The target was the FAS1-like dehydratase domain-containing protein.

Target sequence: MRRPGDCGAQAPRPRHLRSPELRAIASVAGRGDPPGDLTIDSEQAAAFARALGADPGLGVPPTYAAVYALGATARQLFEDQEAAVDFANLLHAEQEFEWERQARPGEAVTARGRVTSDSERRGTRFIRFETEVTAAEGAPLCRSRTLFVVRGSGG

Starting minibinder sequence: MIKIILKFGELVAKVYSLNPELIKEVKSFLKKLLENPEDYEIVVEPFEDGDEKYAVFSVYPKQ

Predicted starting complex, target first:
Amino acid sequence: MRRPGDCGAQAPRPRHLRSPELRAIASVAGRGDPPGDLTIDSEQAAAFARALGADPGLGVPPTYAAVYALGATARQLFEDQEAAVDFANLLHAEQEFEWERQARPGEAVTARGRVTSDSERRGTRFIRFETEVTAAEGAPLCRSRTLFVVRGSGG
Amino acid sequence: MIKIILKFGELVAKVYSLNPELIKEVKSFLKKLLENPEDYEIVVEPFEDGDEKYAVFSVYPKQ
């Protein structure tokens, strides 16, 4: 019982957004766009809203930042072979989003991501990743902070 | 300004809003991030702490 901050009688399984789900999110964001710049696709945002039971007429769902902020910028990390991230053992451990406002369908934004820490402890790798999203004129729109945990692989 | 914090290792999320439509959206979003969402129940509790209003989402295994 190392970490009993759990939900029940059994040790809670670490939260995981499996690598395929995260890669699917990343593969949608920024397709064909230059690095950093992207357009929030109106049809995809509306489909995302409907899949969540949200009304697409209320704008881009805040949780769509998983696509236009995290997904759009984390792709570089997943495609960087020198980073040697073992995606089969990657867990999405923590996610933080903060918005100045709701994005608009069709809006052009700039997303800039970076790894802010990359450490290893007892065979587990901890990667902190941050994204800042700005609207036209450079106005702040959204920030994303992510903790990835890579289990069991030598880094 | 809206802020969402998800801590998957602790099976908890915090959303700094009591807007029912956002709460519904986040609940659905969490279910899509779970490997086996049918095996879990998500309990939502509202809180107020001074001027801060937030909802805490706790994820429990179903029996």

All structures and changes in binding described here were computed by a model, and none was measured in the laboratory.

## Mutant 1: K32->A

In the binder's helix, K32 only grazed target A51 and L52. The edit K32->A was predicted to be tolerated, ranking about level with the starting design, which remained the incumbent (the best design so far). The binder shifted, and alanine made no steady contact with the target. The lysine had probably contributed too little to be missed.

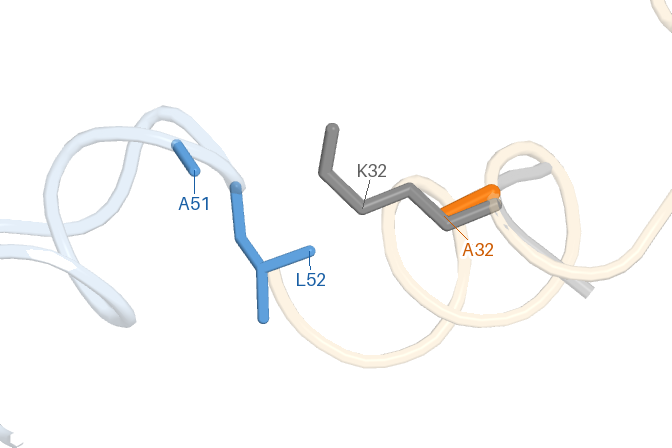
K32->A beside target A51 and L52, with the old side chain in gray, the new one in orange and the target's residues in blue. In every panel, a dashed line is a polar contact in that particular model; the text goes by what most predictions agree on, which may be fewer bonds.

## Mutant 2: I4->S

I4, in the binder's first strand, formed a backbone hydrogen bond with target F97 and packed against target W99. With I4->S, predicted affinity fell sharply, and the edit was discarded. The model could no longer place the binder with confidence. Serine can make the same backbone bond, so the likely loss was the nonpolar bulk that had covered the tryptophan.

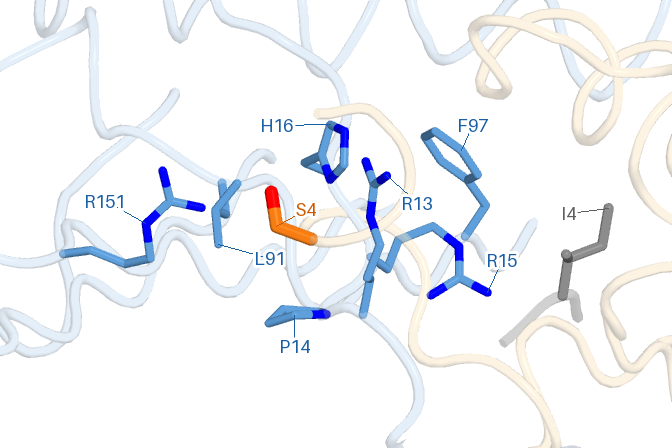
I4->S, laid onto the incumbent's pose, with target F97 among the residues drawn.

## Mutant 3: M1->L and F8->L

Binder M1 lay against target E98. F8, in the loop after the first strand, rested on target H92 and A93 and hydrogen-bonded to the A93 backbone. The mutant combining M1->L and F8->L was far less likely to bind, by the model, and was dropped. No reliable pose emerged. Losing the broad aromatic face of F8 was a plausible cause, but the effects of the two edits could not be separated.

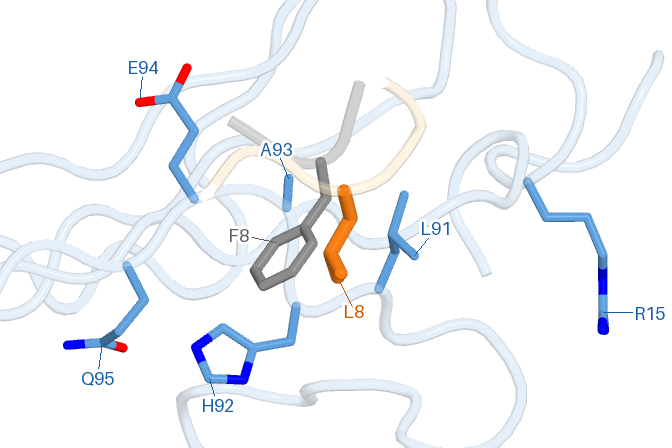
F8->L near target H92, A93, E94 and Q95.

## Mutant 4: L11->E

L11, on the binder's second strand, made only glancing contact with target P12. L11->E was predicted to be damaging, and the incumbent stood. The glutamate found no steady partner on the target. So small a change in contacts did not explain the result, although glutamate may have suited the binder's own sheet less well than leucine.

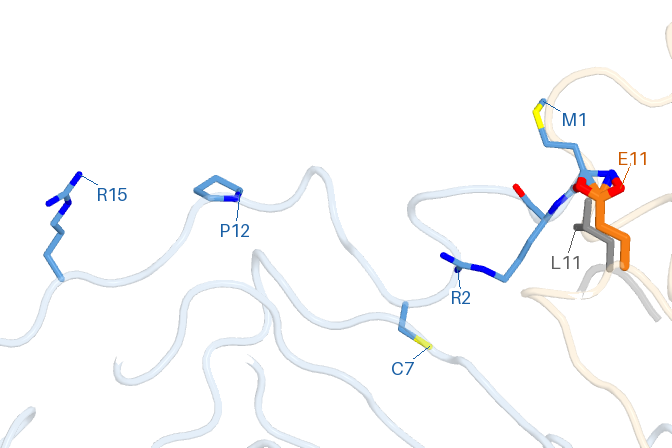
L11->E with target R2, P12 and R15 among the residues drawn.

## Mutant 5: S28->G

From the binder's helix, S28 packed against target L52 and hydrogen-bonded to its backbone. Predicted affinity rose with S28->G, and this mutant became the incumbent.

Glycine gave up the hydrogen bond and scarcely reached L52, but the pose shifted, bringing binder F8 against target E94 and binder E25 against target A54. Removing the side chain probably let the helix settle into a better position. Contacts elsewhere seemed to outweigh both the lost bond and glycine's usual cost to helix stability.

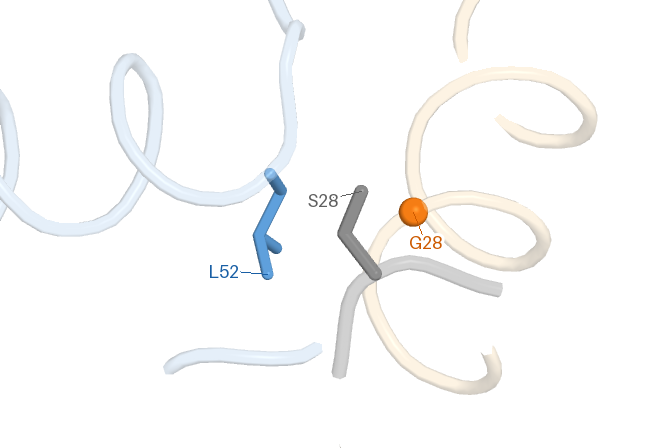
S28->G next to target L52.

## Mutant 6: I4->V

The edit I4->V took a single carbon from the binder residue that paired with the backbone of target F97 and leaned on W99. The mutant was expected to be a much weaker binder and was not kept.

Valine preserved both interactions, yet the pose moved and binder E25 lost touch with target A54. Since valine is nonpolar and well suited to strands, the result suggested that the site also needed isoleucine's reach. A shorter side chain may have kept its hold on W99 only by displacing the rest of the binder.

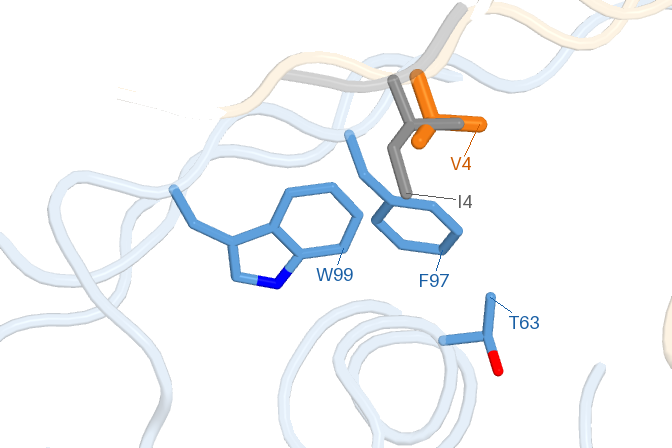
I4->V among target T63, F97 and W99.

## Mutant 7: K24->D and K32->A

In the incumbent's helix, K24 brushed target L52 and G53, while K32 now packed on target A51. Together, K24->D and K32->A left predicted affinity about unchanged, so the incumbent was retained. Each new residue merely skimmed target L52. Neither lysine appeared essential, as might be expected of charged side chains beside an uncharged patch.

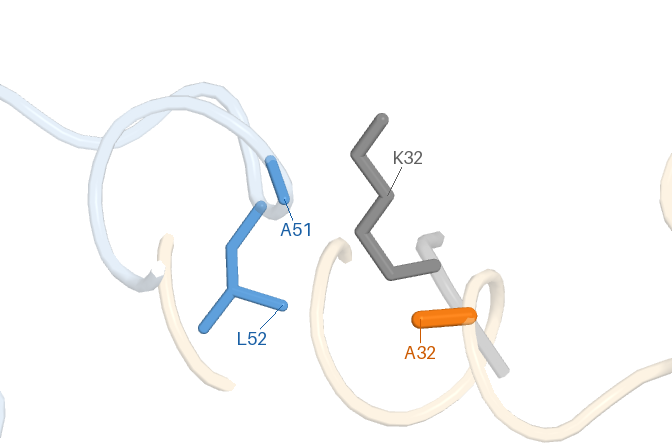
K32->A alongside target A51 and L52.

## Mutant 8: L6->F and E21->D

Binder L6, in the first strand, lay against target Q95 and shared a backbone hydrogen bond with it; E21, in the helix, touched target L58. The mutant carrying L6->F and E21->D was predicted to bind better, and both edits passed into the new incumbent.

In a shifted pose, F6 kept the interactions with Q95 and also reached target F97, while D21 still touched L58. Added packing between aromatic side chains offered a likely explanation, but neither edit was tested alone, so the gain belonged to the pair.

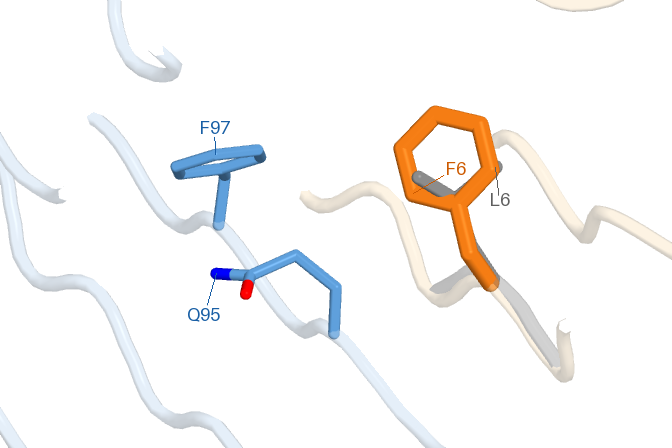
L6->F with target Q95 and F97.

## Mutant 9: I4->Q

Binder I4 still joined the backbone of target F97 and packed on W99 when I4->Q was tried. The edit was predicted to be severely damaging and was rejected. The binder's placement became uncertain. Glutamine had length enough, but its flexible chain and polar amide were probably poor substitutes for a compact hydrocarbon against an aromatic surface.

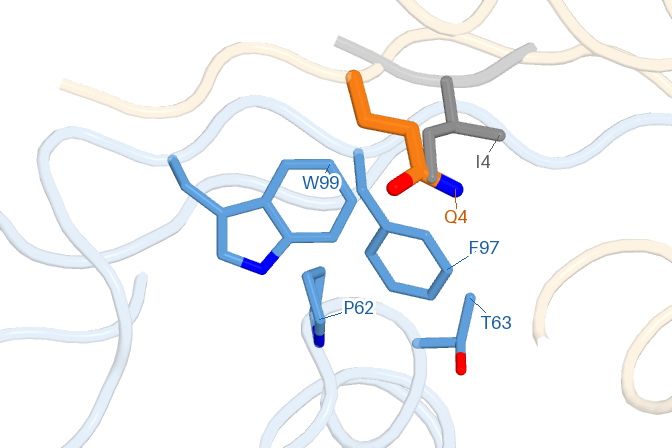
I4->Q near target P62, T63, F97 and W99.

## Mutant 10: I4->E

I4->E put an acid at the same binder position, in place of the isoleucine facing target F97 and W99. By the model, this mutant was much less likely to bind, and the incumbent stayed. No convincing complex was predicted. Besides removing nonpolar packing, the edit would have required a carboxylate to shed water with no evident positive partner.

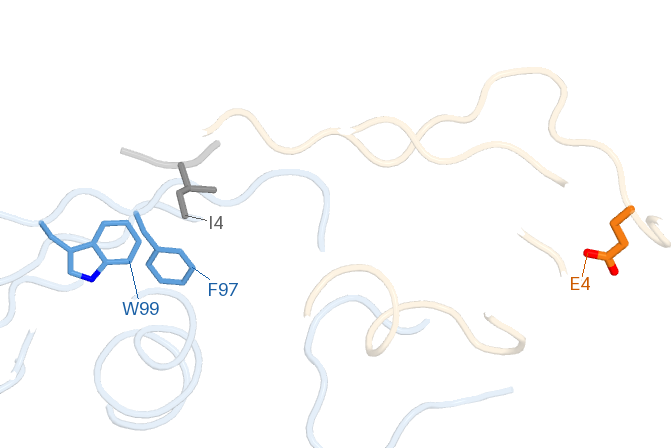
I4->E, superimposed on the incumbent's pose, with target F97 and W99.

## Mutant 11: F8->H

By this stage, binder F8 packed against target H92, A93 and Q95 and retained its backbone bond to A93. F8->H was predicted to bind worse and was set aside.

Histidine kept its contact and bond with A93, but exchanged H92 and Q95 for target R18 and L91. The pose shifted, and binder L33 met target I25. The smaller, more polar ring apparently fitted the original site less well, and the new contacts did not compensate.

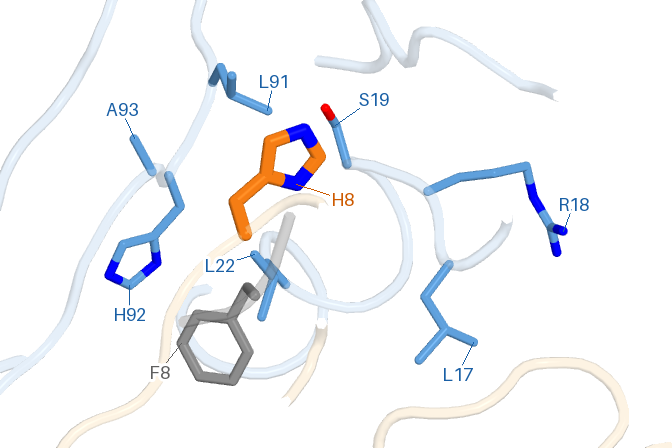
F8->H, with the old binder laid onto the new pose, near target R18, L91, H92 and A93.

## Mutant 12: I5->Y and L34->D

I5, in the binder's first strand, packed on target E96, whereas L34, in the loop after the helix, had no steady target contact. Predicted affinity dropped steeply when I5->Y and L34->D were combined, and neither was kept. The model found no dependable way to dock the mutant. Tyrosine might have crowded the paired strands, or aspartate might have unsettled the loop; the contacts did not decide between them.

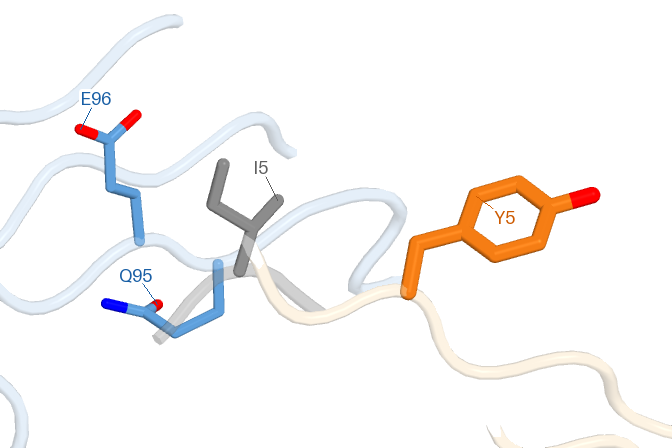
I5->Y, placed on the incumbent's pose, beside target Q95 and E96.

## Mutant 13: I4->R

I4->R introduced a long, basic side chain where binder I4 had bonded to the backbone of target F97 and rested on W99. A far weaker binder was expected, and the incumbent was unchanged. The pose again became unreliable. Arginine can stack on tryptophan, but no such benefit emerged here. Taken with serine, valine, glutamine and glutamate, it pointed to a site selective for both size and nonpolar character.

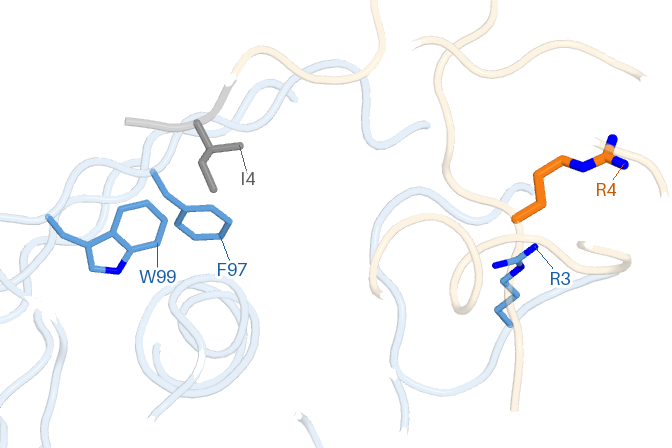
I4->R, overlaid on the incumbent's pose, with target R3, F97 and W99.

## Mutant 14: K3->R

K3, in the binder's first strand, packed on target E96 and formed a salt bridge with it. K3->R was predicted to be advantageous, and the mutant took over as incumbent.

Arginine preserved the salt bridge and now packed against target E98. Neighboring side chains in a strand point in opposite directions, so position 3 faced these glutamates while position 4 faced the aromatics. The longer reach and broader charged group of arginine probably suited this acidic face.

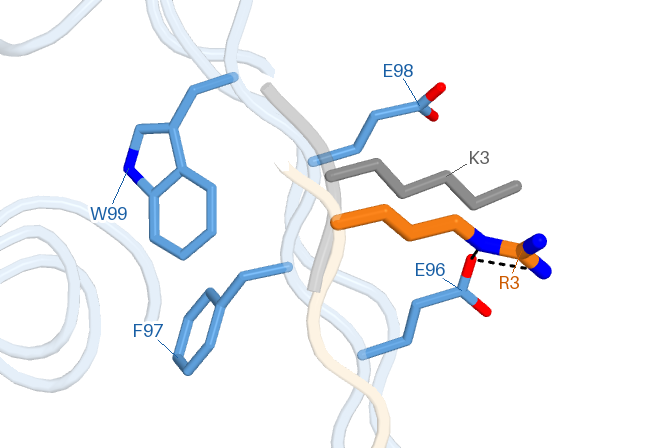
K3->R along target E96, F97, E98 and W99.

## Mutant 15: E25->D

From the binder's helix, E25 touched target A54, P61 and T63, hydrogen-bonding to both the backbone and the side chain of T63. E25->D was predicted to bind much worse and was not adopted.

Aspartate kept the bonds to T63 and the packing on P61 and T63, but missed A54. Elsewhere, binder K24 gained a hydrogen bond to the backbone of target G53, and binder M1 lost contact with target E98. The shorter acid may have reached T63 only at the expense of the wider fit.

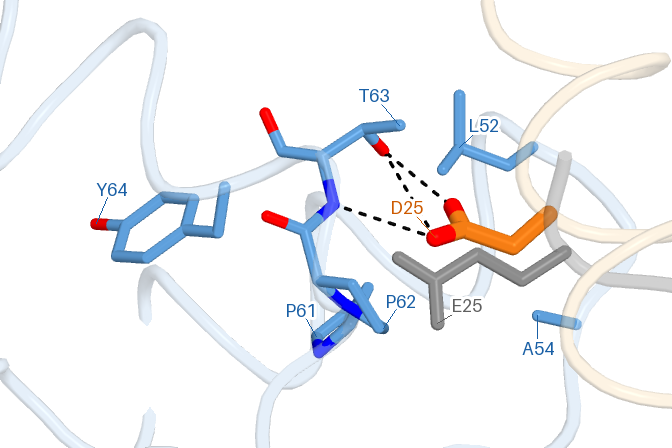
E25->D surrounded by target A54, P61, P62 and T63.

## Mutant 16: L22->F

The binder's L22, in its helix, sat against target P62. With L22->F, predicted affinity fell a long way, and the incumbent held. Phenylalanine still touched P62, but binder E25 no longer packed on target A54. The larger ring perhaps wedged the helix away, though the modest change in contacts did not fully explain so large a loss.

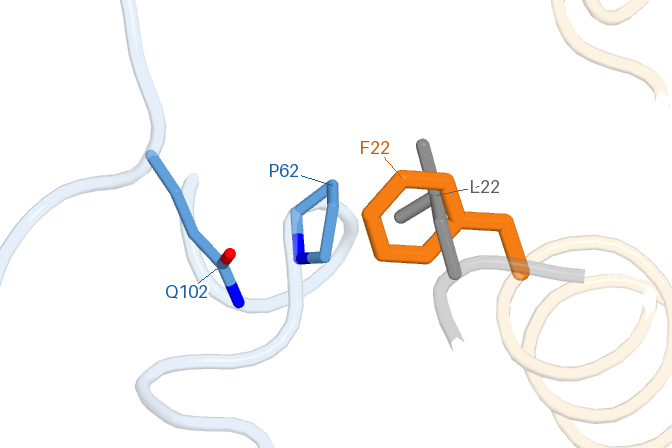
L22->F with target P62 and Q102.

## Mutant 17: L34->K

Binder L34, just beyond the helix, lightly touched target H16 and L17. The edit L34->K was predicted to be strongly damaging and was discarded. The model could not settle on a trustworthy pose. Such faint contacts hardly accounted for this. Because the mutant containing L34->D had also fared badly, leucine may have supported the binder's fold or loop shape in a way that neither charged residue could.

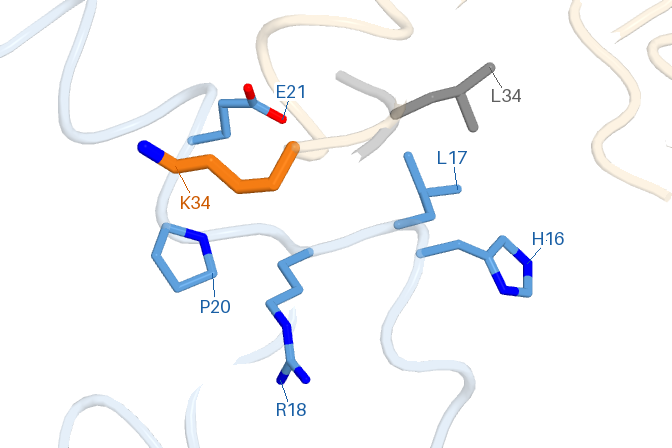
L34->K, set on the incumbent's pose, near target H16, L17 and R18.

## The final design

Mutant 14 was the best design overall: MIRIIFKFGELVAKVYSLNPDLIKEVKGFLKKLLENPEDYEIVVEPFEDGDEKYAVFSVYPKQ

It carried K3->R, L6->F, E21->D and S28->G. It was predicted to bind far better than the starting design, and its interface was modelled with confidence.

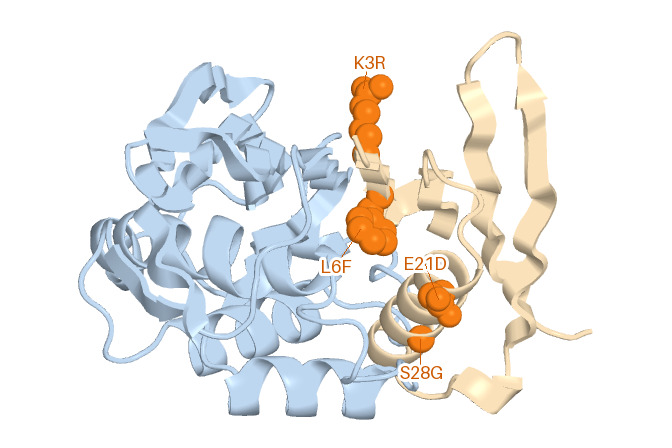
The final complex, with the target in pale blue, the binder in pale orange and the side chains that differ from the start as orange spheres.

## What the target wanted

The predictions favored a binder strand paired with the target's strand, with binder I2, I4, F6 and F8 making backbone hydrogen bonds to target W99, F97, Q95 and A93, respectively. These positions suited sizeable nonpolar side chains. Position 4 accepted none of the replacements tried for isoleucine, and position 8 preferred phenylalanine to histidine. Phenylalanine at position 6 was favored in combination with D21. The other face suited positive charge: binder R3, preferred to lysine, formed a salt bridge with target E96, as did binder K7 with target E94.

On the binder's helix, the model favored leucine at position 22 against target P62, the full length of glutamate at 25 for target T63 and A54, and glycine over serine at 28 beside target L52. Binder F29 and L33 added nonpolar packing around target L22, and binder E35 formed a salt bridge with target R18, although these positions were never varied. Binder positions 24 and 32 tolerated the edits tried.

The predictions argued against shortening binder I4 or E25, making I4 polar, enlarging binder L22, or placing glutamate at position 11 or lysine at position 34, even though the leucines there scarcely met the target.